# Fitting a minibinder to a DUF433 protein

How do you grip a site that offers both greasy side chains and exposed backbone? The backbone needs well-aligned hydrogen bonds, while the nonpolar surface needs a close fit. Our target, a DUF433 domain-containing protein from Apibacter, poses both problems.

The target sequence, possibly one domain of the protein: MNIKIKEEYISTIIGYNGSALPLGKRNNEELIILAEIAHNSNSEMLKNFFEEFPSIEEIKEFKAQDFIQKVKNVRSTKKKSQS

Our starting binder, 94 residues long: GKIPKEADVSLRIKGKDKFTFDMLAVEIAKDFGLTPDYEPYYWIQHDGKVYFYYRNKKDPKDVLKFEIKLSELKSYYDPDDGYYYFSVRARRLN

The two are predicted to dock like this:
Amino acid sequence: MNIKIKEEYISTIIGYNGSALPLGKRNNEELIILAEIAHNSNSEMLKNFFEEFPSIEEIKEFKAQDFIQKVKNVRSTKKKSQS
Amino acid sequence: GKIPKEADVSLRIKGKDKFTFDMLAVEIAKDFGLTPDYEPYYWIQHDGKVYFYYRNKKDPKDVLKFEIKLSELKSYYDPDDGYYYFSVRARRLN
Repeated sequence: MNIKIKEEYISTIIGYNGSALPLGKRNNEELIILAEIAHNSNSEMLKNFFEEFPSIEEIKEFKAQDFIQKVKNVRSTKKKSQS
Repeated sequence: GKIPKEADVSLRIKGKDKFTFDMLAVEIAKDFGLTPDYEPYYWIQHDGKVYFYYRNKKDPKDVLKFEIKLSELKSYYDPDDGYYYFSVRARRLN
């Protein structure tokens, strides 16, 4: 899932999640947090920043995929012995 | 105990520190008596204004909105005590 901000808002600065970055500099994880804020506050202004505003279900799917990827990265080990 | 419609909000920071709108959000909460019921949520800088949002800890649908005009944000450095002083008029929008 690719989170895209409308071109007219890439320079907009929003303070949340401990930082104050332009939307164009935010990564997908931060933009998902912003989308959660928009859902929880029912903010039409925040929703309007997105090209395609993600549904609650799409947000849940992103988080589930992110968790699975983090588990795979942790379990990745070098187990080959050398003679 | 009712939340004021508007107030002058001020803060000072040490000369080595940098001003942030997160700091101002805390001072707005203090001056409008929002704590402990409301917590800072997010803020947006847009079109020469900054909007500050506060969420009721017990009712997330209860969100307060405040505004400042950047043109009214005043600052002064005092070399005698080494602090930057900031002040601005803040207004509650709901």

The binder's second strand pairs its backbone with the target's, W43 to G15 and Q45 to I13. Binder Y41, Y42 and I44 cover target I37, L46 and I14 between them. Every structure and outcome here is computed, and none is measured. We compare each mutant with the baseline, the best design so far.

## Y41→F + I44→V

The predicted consequence of Y41→F + I44→V is preserved binding. Both changes trim second-strand side chains, by a hydroxyl and a methyl. F41 keeps target I37 and adds Y16 and I33, while V44 keeps I14 and adds F49. These extra contacts bring no clear advantage, so the baseline stays.

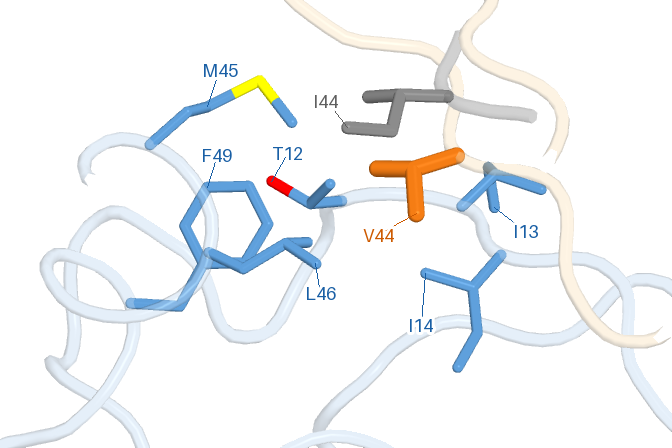
I44→V near target I14 and F49, with the old side chain gray, the new one orange and target residues blue. Only one of the repeated predictions is pictured each time, with dashes for its possible hydrogen bonds; the text follows the consensus of the predictions, so the two can differ.

## Y41→F + W43→Y

In this binder, Y41→F + W43→Y reduces predicted binding. Y43 keeps the backbone bond to target G15, but loses the tryptophan's contacts with I13 and A20. Since F41 was just tolerated, we suspect the smaller ring at 43, and keep neither change.

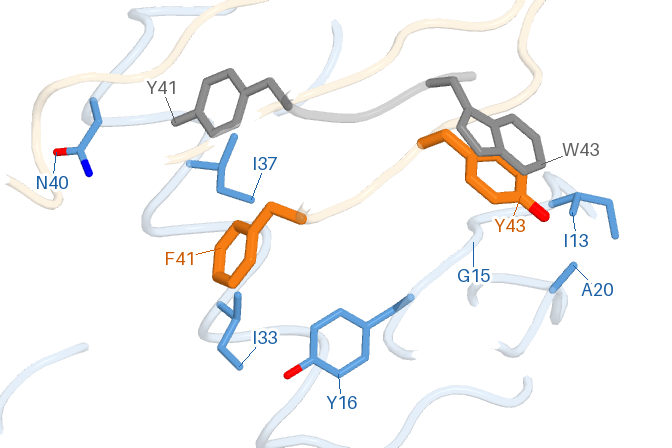
W43→Y and Y41→F with target I13, G15, A20 and I37.

## Y41→E + Q45→N

As a result of Y41→E + Q45→N, predicted affinity decreases sharply. The mutant has no reliable docked position. A carboxylate replaces the ring against target I37, and asparagine generally suits strands less well than glutamine. Either could be responsible, and we discard both.

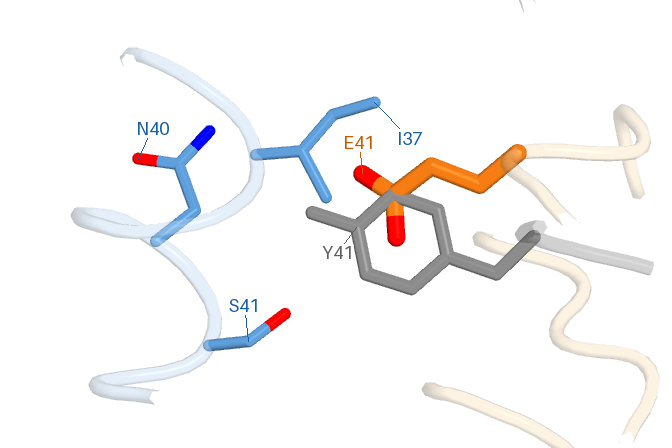
Y41→E beside target I37, N40 and S41.

## Y42→F + F66→L

With Y42→F + F66→L, the prediction is strengthened binding. F42 retains target I37 and L46 and adds Y16 and L34, so shedding the hydroxyl may let it settle among nonpolar neighbors. Binder position 66, on the fourth strand, makes no lasting target contact, but could act through the fold. We carry both changes forward.

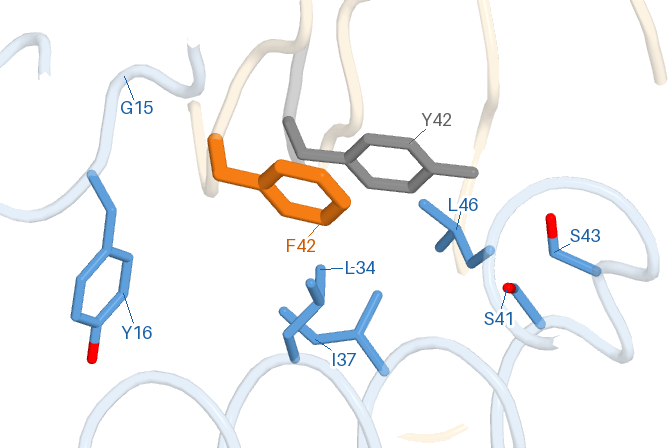
Y42→F among target Y16, L34, I37 and L46.

## Y41→G + I44→R

Here Y41→G + I44→R greatly reduces predicted binding. No trustworthy complex emerges. Glycine removes the ring covering target Y16 and I37, and arginine brings charge where isoleucine met I14 and F49. Both plausibly spoil the nonpolar fit, and the baseline stands.

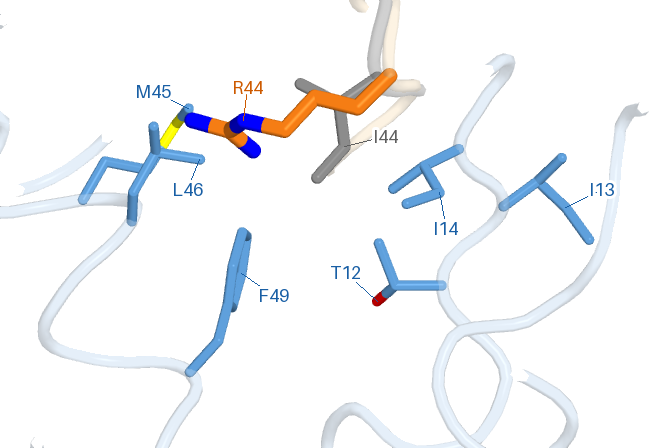
I44→R, overlaid on the earlier design's pose, near target I14 and F49.

## W43→M + H46→S

After W43→M + H46→S, computed affinity falls steeply. The binder's placement becomes uncertain. In the baseline, W43 covers target I13, I14, G15 and A20, while H46, further along the strand, meets Y9, M45 and F49. Losing both rings probably sacrifices too much surface, so we keep them.

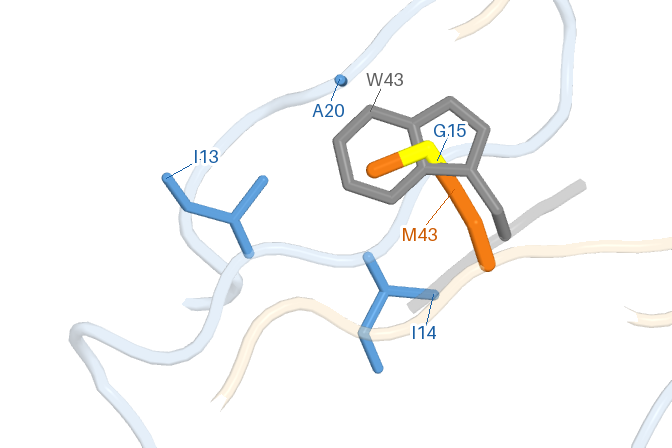
W43→M over target I13, I14, G15 and A20.

## I44→V + Y53→M

The expected consequence of I44→V + Y53→M is essentially unchanged binding. Valine reaches target I14 and F49 just as isoleucine does. On the binder's third strand, M53 only grazes target L46, where tyrosine sat against it. That contact appears dispensable, but the baseline stays.

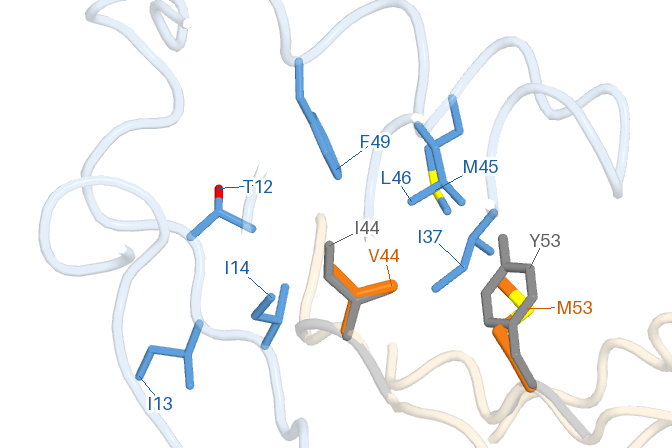
I44→V and Y53→M with target I14, L46 and F49.

## W43→L + Q45→M

In this binder, W43→L + Q45→M severely weakens predicted binding. We get no dependable pose. These positions supply the backbone bonds to target G15 and I13. Leucine can make such a bond too, but lacks the broad tryptophan face that may steady the pairing. Neither change survives.

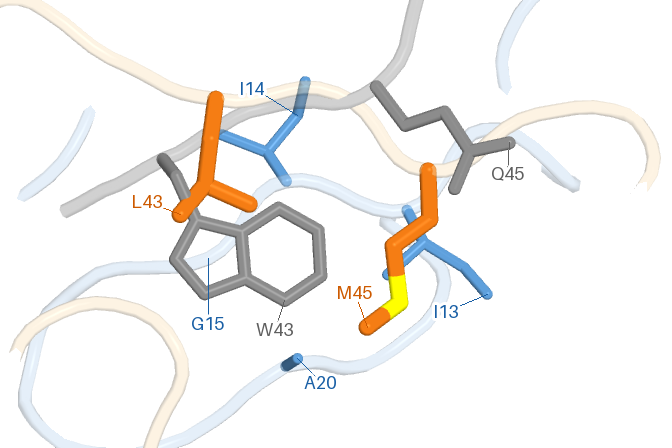
W43→L and Q45→M along target I13, I14, G15 and A20.

## D22→K + H46→K

As a result of D22→K + H46→K, modelled affinity drops far below the baseline. The docking is unresolved. Binder D22, in the first helix, only brushes target G18, whereas H46 lies against Y9, M45 and F49. Lysine seems ill suited to that nonpolar patch, though the charge reversal at 22 may contribute. We drop both.

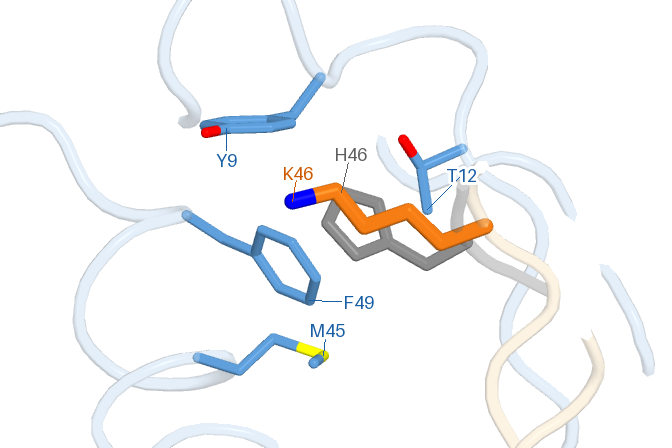
H46→K near target Y9, M45 and F49.

## H46→R + Y51→T

For H46→R + Y51→T, the predicted consequence is weakened binding. R46 leaves target Y9, M45 and F49 for T12. On the binder's third strand, T51 gives up the tyrosine's contact with target M45. Uncovering that patch likely explains the loss, and the baseline holds.

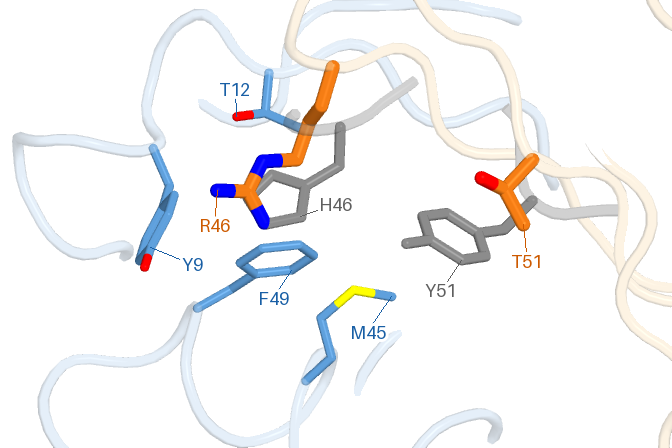
H46→R and Y51→T with target Y9, T12, M45 and F49.

## F42→Y + I44→V

Together, F42→Y + I44→V strongly reduce predicted binding. Y42 loses target Y16 and L34, and V44 trades target F49 for M45. Binder H46 and Y51 also lose contacts with that patch. Valine was tolerated twice, so the hydroxyl or the combination may be at fault. We keep neither.

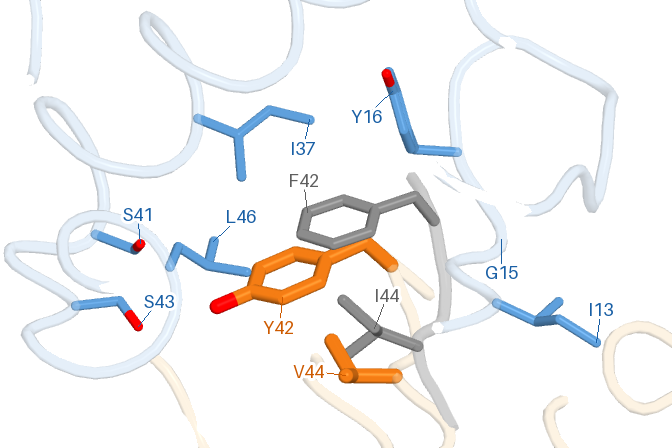
F42→Y and I44→V with target Y16, I37 and L46.

## F42→Y + S87→K

With F42→Y + S87→K, predicted affinity holds. Y42 again loses target Y16 and L34, but now hydrogen-bonds to S41, which may compensate. Binder position 87, on the sixth strand, has no persistent target contact. So tyrosine at 42 can be tolerated, though the baseline remains.

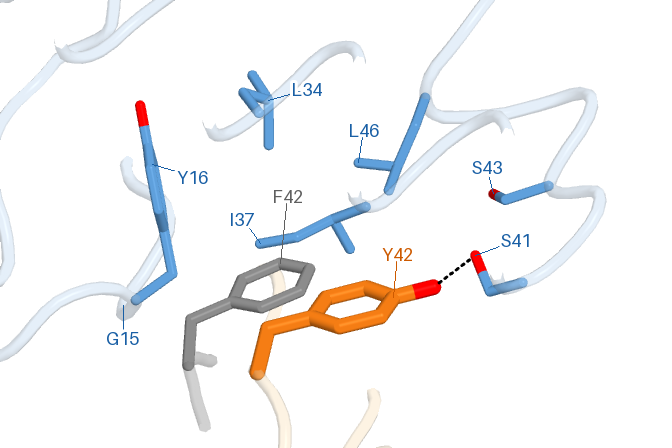
F42→Y near target I37, S41 and L46.

## Y53→V + K65→R

The computed consequence of Y53→V + K65→R is strengthened binding. V53 lets go of target L46. On the binder's fourth strand, where lysine scarcely reached target S41, arginine hydrogen-bonds to its backbone. Binder Y41 and F42 also gain contact with that serine. A snugger fit there may explain the gain, and both changes join the baseline.

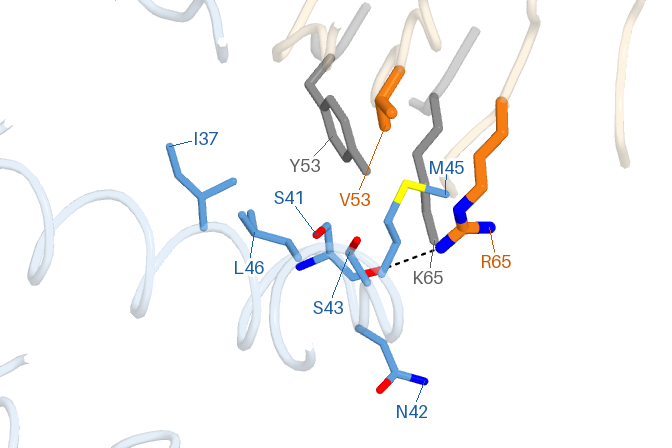
Y53→V and K65→R with target S41 and L46.

## D22→L + P60→D

In this binder, D22→L + P60→D sharply reduces predicted binding. L22 loses a glancing contact with target G18, and loop position 60 only skims target N40 before and after. Binder Y41 and F42 lose target S41. These small shifts hardly explain so large a drop, and we discard the mutant.

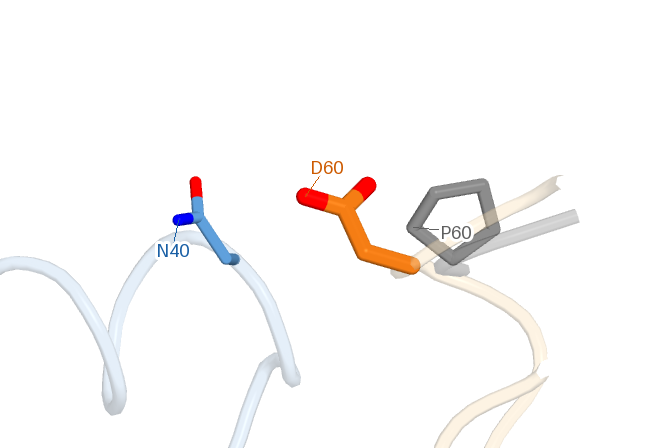
P60→D beside target N40.

## V50→I + R65→K

As a result of V50→I + R65→K, expected affinity decreases greatly. Lysine loses the hydrogen bond to target S41, and binder F42 slips off S41 and L46. Position 50, on the binder's third strand, makes no steady target contact. The reversion is our likelier suspect, though it is not isolated. The baseline stays.

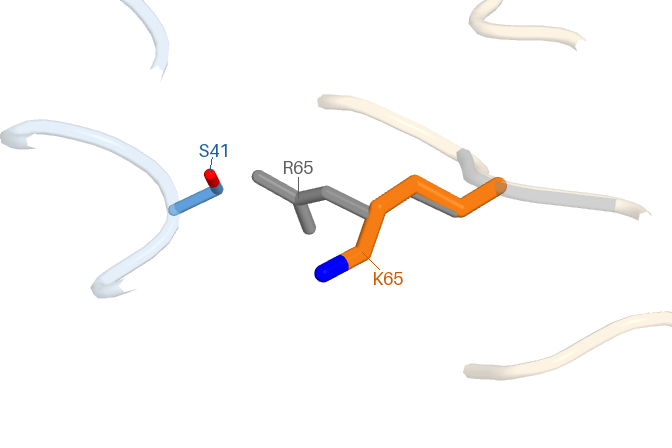
R65→K near target S41, with the old binder overlaid on the new pose.

## Q45→M + R65→M

Q45→M + R65→M leaves predicted binding about the same. The binder's M45 keeps the backbone bond to target I13, which points to W43→L as the earlier problem. M65 gives up the bond to target S41 but rests on L46, so nonpolar contact may substitute for it. We retain the baseline.

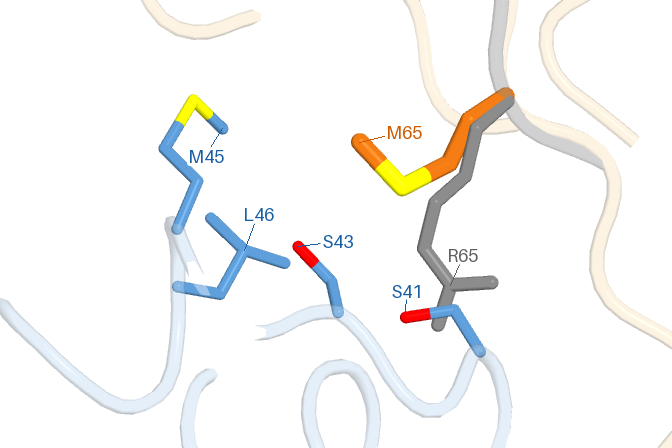
R65→M near target S41 and L46, with the old binder overlaid on the new pose.

## F42→Y + K69→P

In this binder, F42→Y + K69→P boosts predicted binding. Y42 keeps the phenylalanine's contacts with target I37, S41 and L46 and adds a hydrogen bond to S41. This time, the hydroxyl costs position 42 no contacts. Binder position 69, on the fourth strand, has no stable target contact, yet proline could affect the fold, so the credit is uncertain. We keep both.

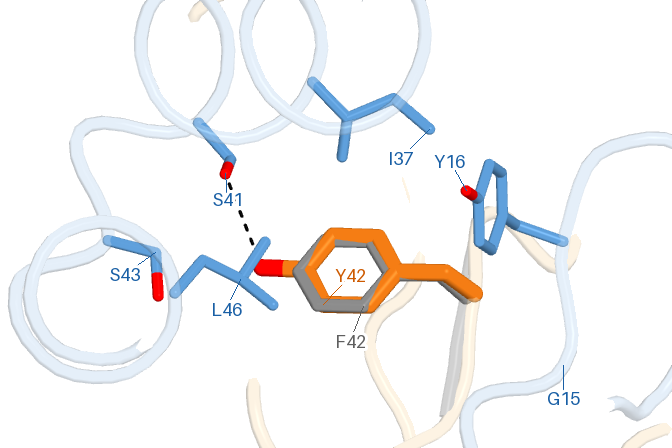
F42→Y among target I37, S41 and L46.

## What this target wants

That mutant is our best overall, with a confidently modelled interface and far better predicted binding than the start. Position 42 is tyrosine again, so the net changes are Y53→V + K65→R + F66→L + K69→P.

Its sequence: GKIPKEADVSLRIKGKDKFTFDMLAVEIAKDFGLTPDYEPYYWIQHDGKVYFVYRNKKDPKDVLRLEIPLSELKSYYDPDDGYYYFSVRARRLN

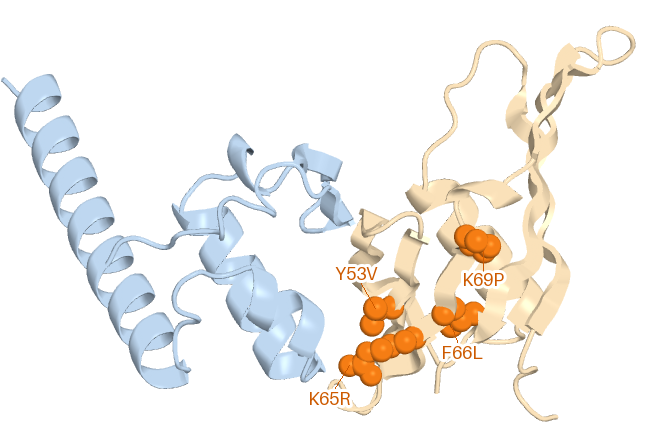
The final complex, target pale blue and binder pale orange, with side chains that differ from the start as orange spheres.

The predictions favor a binder strand whose positions 43 and 45 pair with the backbone of target G15 and I13. They favor tryptophan at 43, spanning target I13, G15 and A20, while 45 accepts glutamine or methionine.

Around that pairing, they favor aromatic rings at binder 41 and 42 against target I37, with tyrosine at 42 when its hydroxyl can reach target S41. The target patch around M45 and F49 suits a branched nonpolar residue at 44, most reliably isoleucine, together with binder H46 and Y51. At 65, arginine bonding to target S41 fares well, as does methionine against target L46.

With the caution that changes came in pairs, the predictions advise against shrinking binder W43, replacing H46 with serine or a long cation, putting charge at 41 or 44, stripping the ring from 41, or returning 65 to lysine.